Substitutions in a nanobody against actinodefensin-associated protein B

A tyrosine with several binder side chains gathered around it was the landmark of this site on actinodefensin-associated protein B, from Promicromonosporaceae. It sat in a short strand beside a largely hydrophobic patch formed by helices. Every structure and binding outcome described here was predicted by computer, and none was measured.

Target sequence: MALRYRLADQVTSTPTPDGGSVLIDVARDRVYALNPTAAALLCTLVEGPGGPIPDIVERIARQDDTQAATWTEHLRTTLLGGRLIQEAGA

Starting nanobody: QVQLQESGGGLVQAGGSLRLSCAASGSTSRITNTDWDRQAPGKQRELVATINRYGSTNYADSVKGRFTISRDNAKNTVYLQMNSLKPEDTAVYYCNAESPINFFISQFYWGQGTQVTVSS

This is the structural model for those sequences.
């Protein structure tokens, strides 16, 4: 199940007007801001393979598909390391 | 990785002055934005003043001309000079900082707050 993720149980997400999001880890009293690219990449992590692909992510992949994968992997490891996301269970 | 410590609050008579300090420690070179907020009892938290990494400042209308935000980079400290204080300035004042983790994600930090009480 390493191909799908969800927000950790203690984390909430609120969209921002610019297309980004704010993540709040209420258990650790931490607040994070994701820019619009990160918010879109997080959506791809949650949807997993075969899910809808946001326009921002399609544009990045059209210019350089290696960069889209690299940025997604970087975001994934950052969010996992911060315990903001976890692998999706059943 | 950033710790913020506010100081300088207290009791002051109307018309008086106070200077609040927000001392930052840890990985402070990445801080892009520092704000002072305040919250009075029974009221919503409000932005008071902000300073970015380039020194640009902005103020709430209620404090313009009376409050000044500034930064001393050598001491990693942001100040709020509060002049001509009024009873309605009574609140807990919080220092907040934004620090990028990478170009995708920023982390926000805040201190515990410092009480300012303005008596008539």
């Amino acid at each position: 199940m390493a191909l799908r993720y969800r927000l950790a149980d203690q984390v909430t997400s609120t969209p921002t007007p610019d297309g980004g999001s704010v993540l709040i880890d209420v258990a650790r009293d931490r607040v994070y801001a994701l820019n619009p690219t990160a918010a879109a990449l997080l959506c791809t992590l949650v949807e997993g393979p075969g899910g809808p692909i946001p326009d921002i992510v399609e544009r990045i992949a059209r210019q350089d598909d290696t960069q889209a994968a690299t940025w997604t992997e970087h975001l994934r490891t950052t969010l996992l390391g911060g315990r903001l996301i976890q692998e999706a269970g059943a | 990785q950033v710790q913020l410590q506010e100081s300088g609050g207290g009791l002051v008579q109307a018309g008086g002055s106070l200077r609040l300090s927000c001392a930052a420690s840890g990985s402070t070179s990445r801080i892009t934005n520092t704000d002072w907020d305040r919250q009075a009892p029974g009221k919503q938290r409000e932005l008071v003043a902000t300073i970015n990494r380039y020194g640009s400042t902005n103020y709430a209308d209620s404090v313009k001309g009376r409050f000044t935000i500034s930064r001393d980079n050598a001491k990693n400290t942001v100040y709020l000079q509060m002049n001509s204080l009024k009873p309605e300035d009574t609140a807990v004042y919080y220092c907040n900082a934004e620090s990028p983790i990478n170009f995708f994600i920023s982390q926000f930090y805040w201190g515990q707050g410092t009480q300012v009480t303005v008596s008539s």

Numbering runs sequentially along each chain rather than by an antibody scheme. The nanobody's third complementarity-determining region, CDR3, lay along the target strand, where the backbones of its Phe104, Ser106 and Phe108 hydrogen bonded to those of target Asn35, Ala33 and Val31, respectively. Binder Ile101, Ile105, Gln107 and Phe108 surrounded the landmark, target Tyr32, while binder Phe104 and Ile105 reached the helices. All substitutions were in the nanobody, and each mutant was compared with the parent sequence, meaning the best design up to that point.

Changing phenylalanine 103 to aspartate, in CDR3, left the predicted stability of the complex about the same, and the parent sequence was kept. Both residues hydrogen bonded to target Asn35 through their backbone, which may explain why such different side chains were tolerated. Elsewhere, binder Gln1 met target Arg30, and binder Phe104 lost touch with target Leu41.

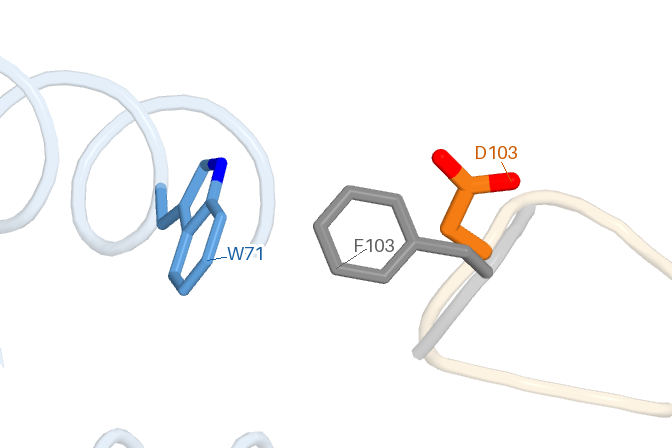
Phenylalanine 103 to aspartate beside target Trp71, with the old side chain in gray, the new one in orange and the target in blue. Dashes in these pictures mark polar contacts in a single prediction; the text follows the consensus of the predictions, so the two can differ.

Serine 106 to leucine was predicted to destabilize the complex. The serine had paired its backbone with target Ala33, whereas the mutant could not be placed reliably on the target. A bulky side chain may not have fitted where the two chains ran so close.

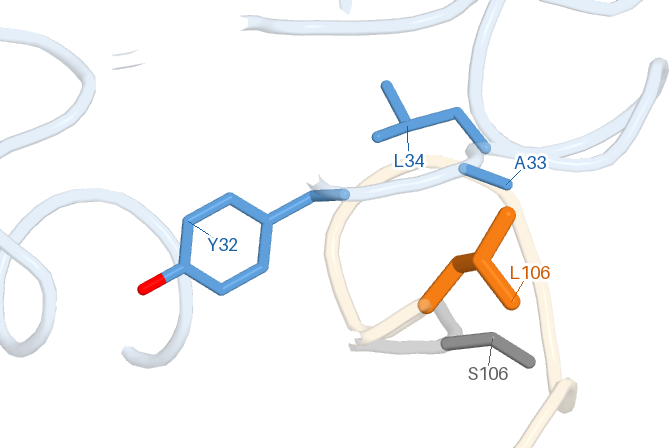
Serine 106 to leucine, laid onto the parent's pose, with target Tyr32, Ala33 and Leu34.

Isoleucine 101 to valine and phenylalanine 104 to tyrosine, made together, were predicted to destabilize the complex. In the parent sequence, Ile101 rested against target Tyr32, and Phe104 occupied a pocket lined by target Thr37, Ala38, Leu41, Trp71 and His74. No dependable bound arrangement emerged, and this mutant alone could not separate the two substitutions.

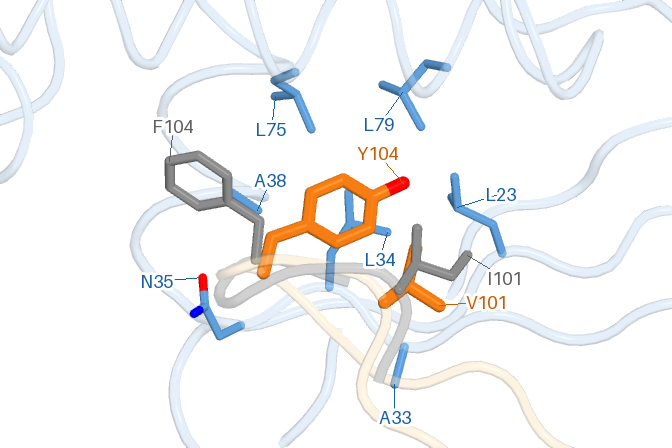
Isoleucine 101 to valine and phenylalanine 104 to tyrosine, laid onto the parent's pose, with target residues including Leu34, Asn35, Ala38 and Leu75.

With phenylalanine 103 to proline, the prediction was a less stable complex. The parent's backbone had bonded to target Asn35 here, but the mutant's position on the target was uncertain. Proline restricts the backbone and lacks an amide hydrogen, so it probably disturbed a loop shape that aspartate had preserved.

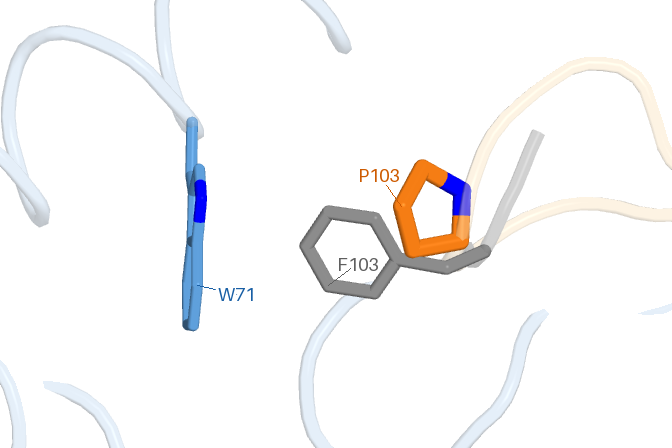
Phenylalanine 103 to proline beside target Trp71.

Phenylalanine 108 to leucine was predicted to stabilize the complex, and this mutant became the parent sequence. Near the end of CDR3, the leucine kept the backbone bond to target Val31 and the packing against Val31 and Ala33, but no longer touched Tyr32. A smaller aliphatic group may have fitted those small nonpolar side chains better than a rigid ring did.

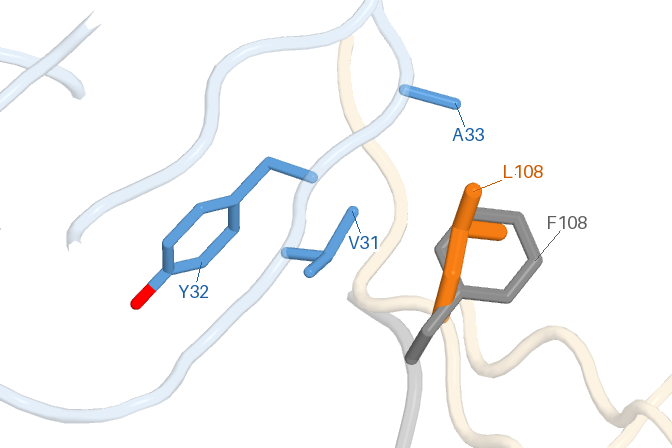
Phenylalanine 108 to leucine with target Val31, Tyr32 and Ala33.

Shortening isoleucine 105 to valine made little difference to predicted stability and was not carried forward. Valine retained target Tyr32 and Leu34 while giving up Thr78 and Leu79 on the helix, suggesting that those outer contacts contributed little.

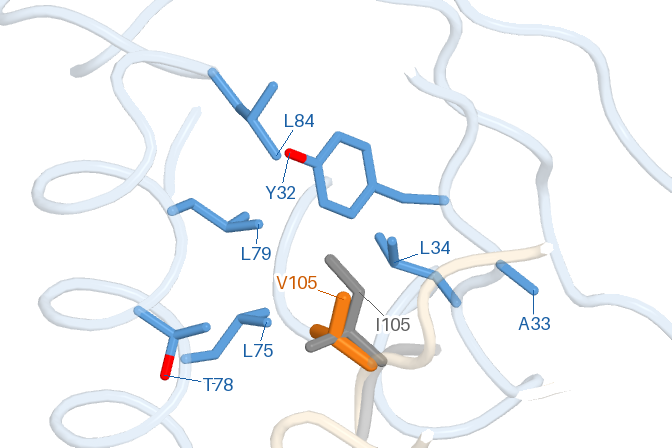
Isoleucine 105 to valine with target residues including Tyr32, Leu34, Thr78 and Leu79.

Phenylalanine 104 to valine was predicted to destabilize the complex. The ring had lain against target Ala38, Leu41 and Trp71, and without it no convincing binding mode was found. Valine was probably too short to fill the pocket.

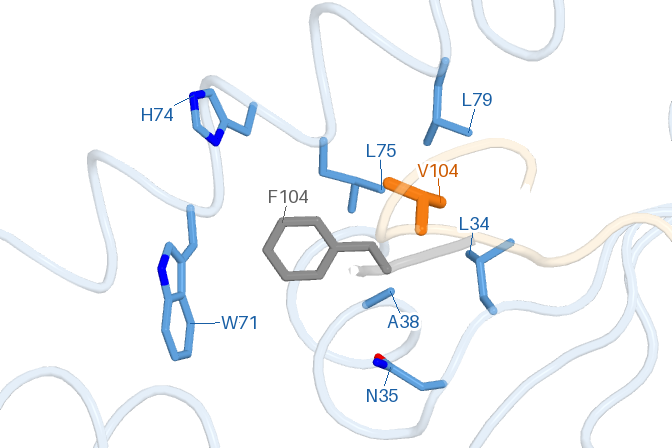
Phenylalanine 104 to valine, laid onto the parent's pose, with target residues including Ala38, Trp71, His74 and Leu75.

Changing asparagine 102 to leucine lowered the predicted stability. This CDR3 residue traded a hydrogen bond to target Thr78 for packing against His74. Binder Phe103 gained target Trp71 but lost its backbone bond to Asn35, and binder Phe104 exchanged target Leu41 for Leu75. The asparagine's polar contact may have held the loop in a position that hydrophobic packing could not maintain.

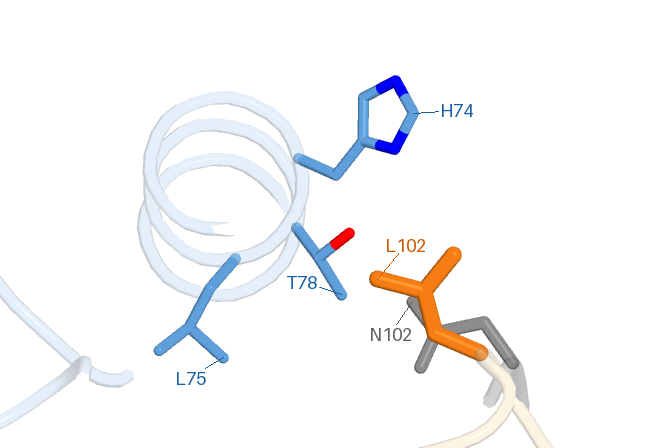
Asparagine 102 to leucine with target His74, Leu75 and Thr78.

Phenylalanine 104 to tyrosine, now on its own, was predicted to destabilize the complex. Where phenylalanine had nestled against target Ala38, Leu41 and Trp71, the mutant gave no trustworthy placement. Tyrosine adds only a hydroxyl, so the pocket presumably lacked either room or a hydrogen-bonding partner for it.

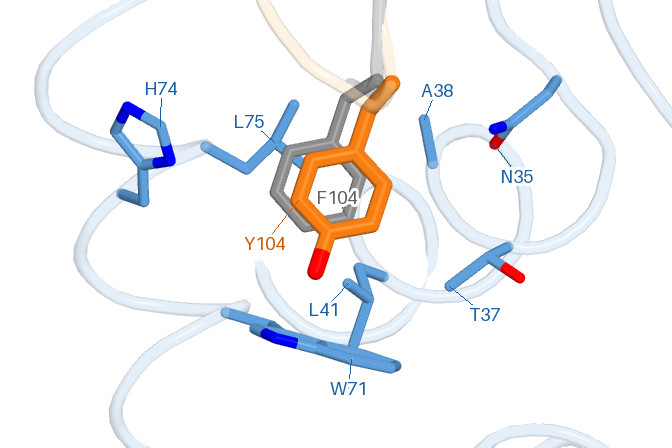
Phenylalanine 104 to tyrosine with target residues including Thr37, Ala38, Leu41 and Trp71.

Phenylalanine 103 to histidine was predicted to be roughly neutral, and the parent sequence stood. The backbone bond to target Asn35 persisted, as it had with aspartate, again suggesting that the main chain mattered more here than the side chain.

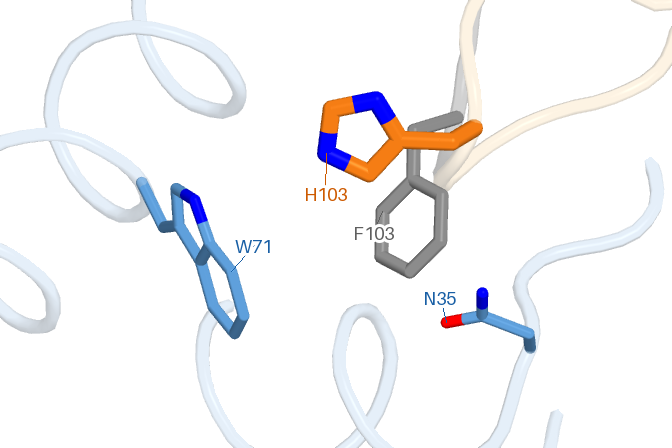
Phenylalanine 103 to histidine with target Asn35 and Trp71.

Changing phenylalanine 104 to leucine was predicted to stabilize the complex and gave a new parent sequence. Leucine kept the backbone bond to target Asn35 and the contacts with Ala38 and Leu41, and touched Thr37 and Leu75 in place of Trp71. Binder Phe103 took up contact with that tryptophan. Longer than valine, more adaptable than phenylalanine and free of tyrosine's hydroxyl, leucine seemed to match the pocket in both shape and polarity.

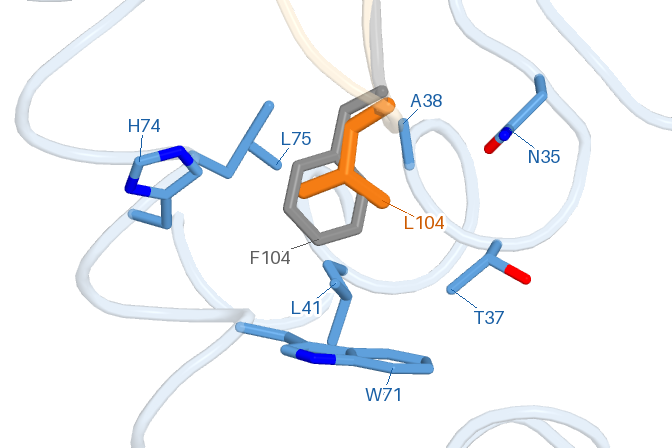
Phenylalanine 104 to leucine with target residues including Thr37, Ala38, Leu41, Trp71 and Leu75.

Enlarging isoleucine 105 to tyrosine was predicted to destabilize the complex. Tyrosine preserved the packing against target Tyr32, Leu34, Leu75, Thr78 and Leu79 and added hydrogen bonds to Thr78, so the contacts did not explain the loss. Crowding, or the cost of taking a hydroxyl out of water, may have outweighed the new bonds.

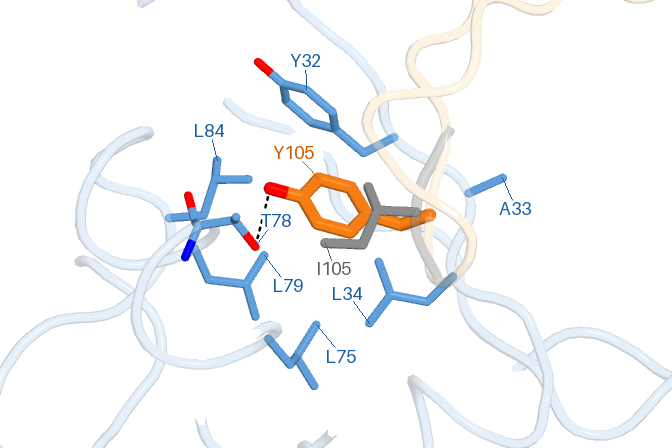
Isoleucine 105 to tyrosine with target residues including Tyr32, Leu34, Leu75, Thr78 and Leu79.

Isoleucine 105 to valine, this time next to binder Leu104, left predicted stability essentially unchanged and was not adopted. Valine lost target Leu75 and Leu79 but held Tyr32, Leu34 and Thr78, which apparently sufficed.

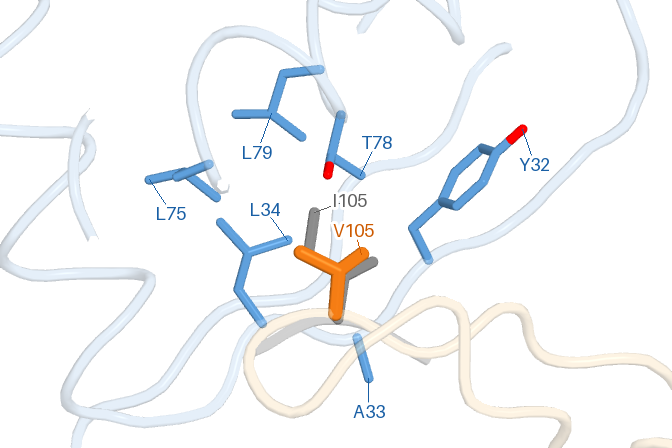
Isoleucine 105 to valine with target Tyr32, Ala33, Leu34, Leu75, Thr78 and Leu79.

Combining isoleucine 101 to leucine with leucine 104 to phenylalanine was predicted to destabilize the complex. Residue 101 still leaned on target Tyr32, while the restored ring touched target Trp71 and His74 and lost Leu75. The result agreed with the earlier preference for leucine at 104, although an effect of position 101 could not be excluded.

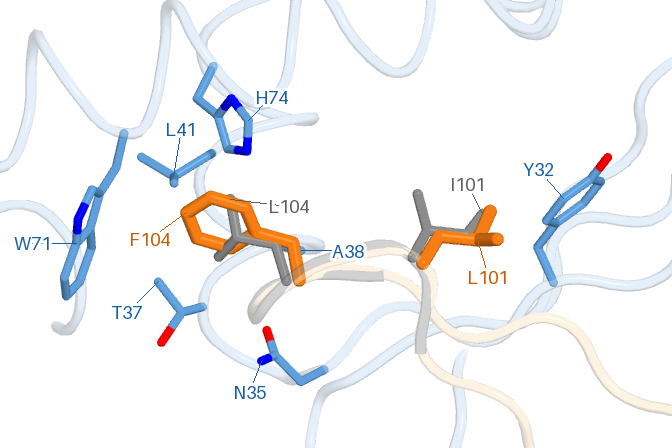
Isoleucine 101 to leucine and leucine 104 to phenylalanine with target residues including Tyr32, Ala38, Leu41, Trp71 and His74.

Proline 100 to leucine together with glutamine 107 to arginine was predicted to stabilize the complex, and both CDR3 substitutions entered the parent sequence. Position 100 had no lasting contact with the target before or after. Arginine kept the glutamine's contact with target Tyr32 and also lay against target Arg30, despite their like charges. Arginines can stack through their flat guanidinium groups, and removing a proline can relax a loop, but neither substitution was tested alone, so the source of the gain remained open.

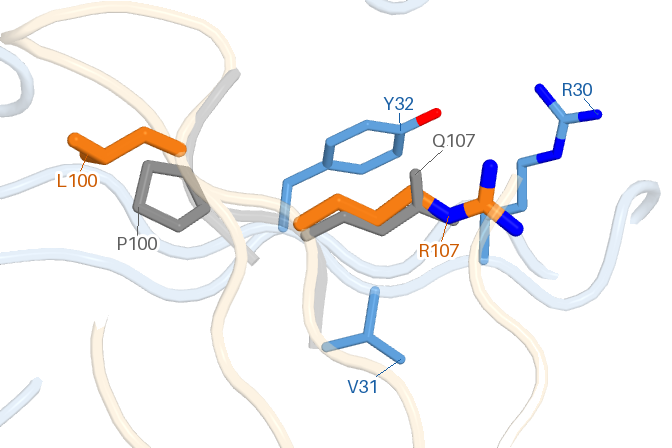
Proline 100 to leucine and glutamine 107 to arginine with target Arg30, Val31 and Tyr32.

On this background, isoleucine 105 to valine was predicted neither to stabilize nor to destabilize the complex appreciably, and isoleucine stayed. Both residues touched target Tyr32 and Leu34, with valine also reaching Thr78. The helix contacts at this position varied between models, whereas those with the strand persisted.

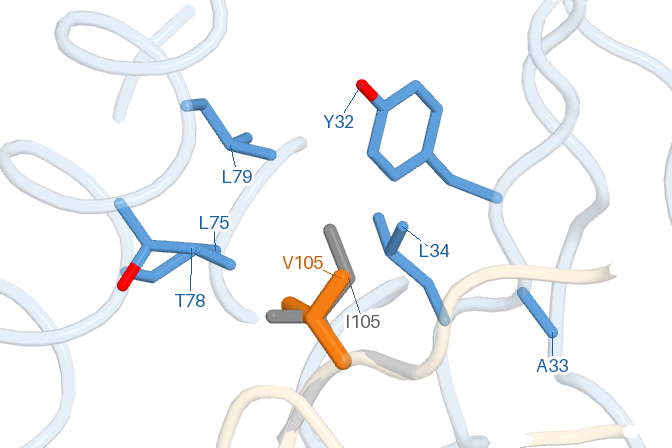
Isoleucine 105 to valine among target residues including Tyr32, Leu34 and Thr78.

Threonine 32 to isoleucine, in the nanobody's CDR1, had no clear effect on predicted stability and was left behind. Neither side chain consistently engaged the target. Binder Ile105 picked up target Leu75 and Leu79, without evident benefit.

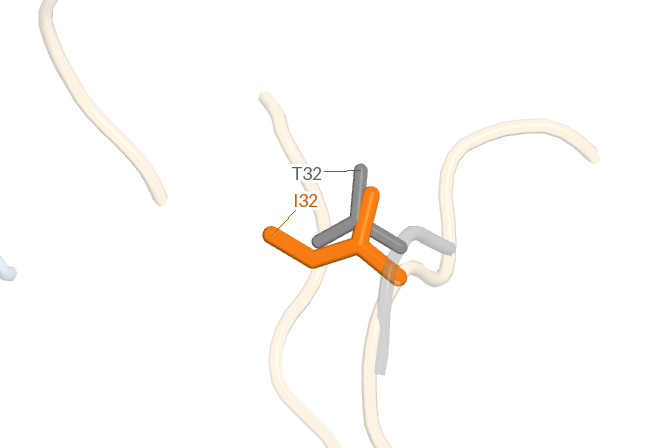
Binder threonine 32 to isoleucine, with no target residue near enough to draw.

Serine 106 to alanine with arginine 107 to lysine was predicted to destabilize the complex severely. Alanine kept the backbone bond to target Ala33, and lysine, like arginine, lay against target Tyr32 and the similarly charged Arg30. These unchanged contacts did not account for so large a loss. The serine hydroxyl, the arginine guanidinium group or both may have mattered.

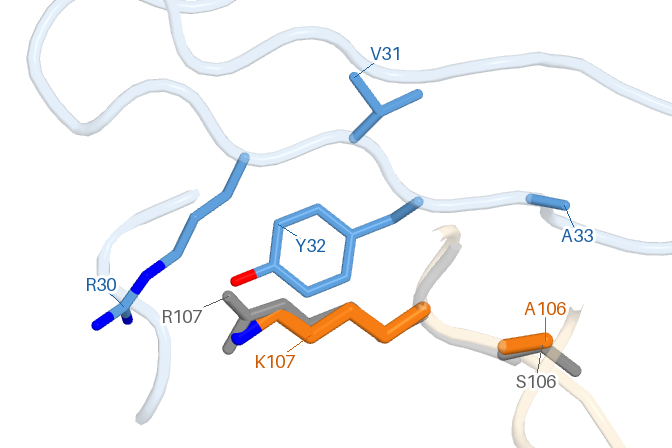
Serine 106 to alanine and arginine 107 to lysine with target Arg30, Val31, Tyr32 and Ala33.

Changing threonine 57 to isoleucine, in CDR2, left the predicted stability much as it was, and the parent sequence was retained. Neither residue made a sustained contact with the target, which probably explains the indifference.

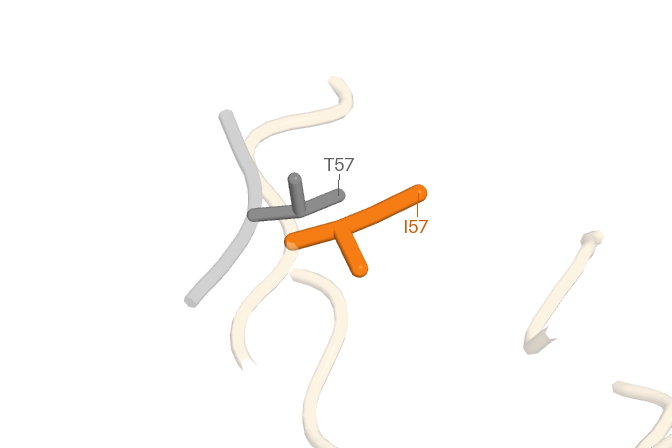
Binder threonine 57 to isoleucine, with no target residue near enough to draw.

The best design carried proline 100 to leucine, phenylalanine 104 to leucine, glutamine 107 to arginine and phenylalanine 108 to leucine. It was predicted to form a far more stable complex than the starting nanobody, although confidence in its modelled interface was only moderate.

Final nanobody: QVQLQESGGGLVQAGGSLRLSCAASGSTSRITNTDWDRQAPGKQRELVATINRYGSTNYADSVKGRFTISRDNAKNTVYLQMNSLKPEDTAVYYCNAESLINFLISRLYWGQGTQVTVSS

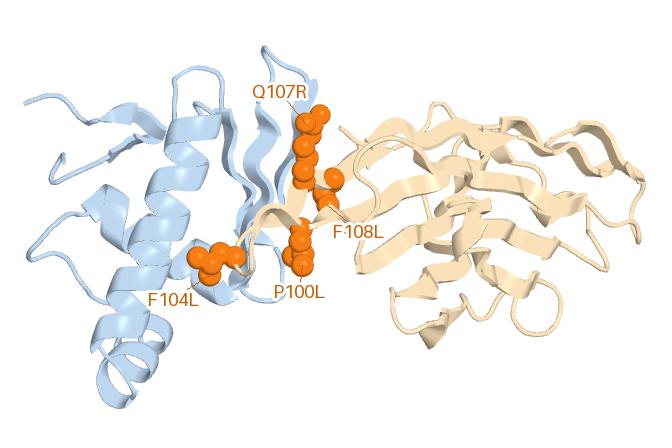
The whole final complex, with the target in pale blue, the binder in pale orange and the side chains that differ from the start as orange spheres.

Overall, the predictions favored a CDR3 whose backbone at positions 104, 106 and 108 paired with target Asn35, Ala33 and Val31, supported by medium-sized aliphatic side chains. Leucine was preferred at 104 for the helical pocket and at 108 against target Val31, and either isoleucine or valine served at 105 against target Tyr32 and Leu34. They also favored keeping asparagine at 102, bonded to target Thr78, and serine at 106. Arginine at 107 was favored in company with leucine at 100, while Ile101, on target Tyr32, was never varied alone. Position 103 accepted aspartate or histidine with its backbone bond intact.

The predictions argued against proline at 103, valine or tyrosine at 104, tyrosine at 105, leucine at 102 or 106, and especially alanine at 106 combined with lysine at 107. In these models, the target rewarded an undisturbed backbone pairing and side chains of the appropriate size more than it rewarded extra contacts.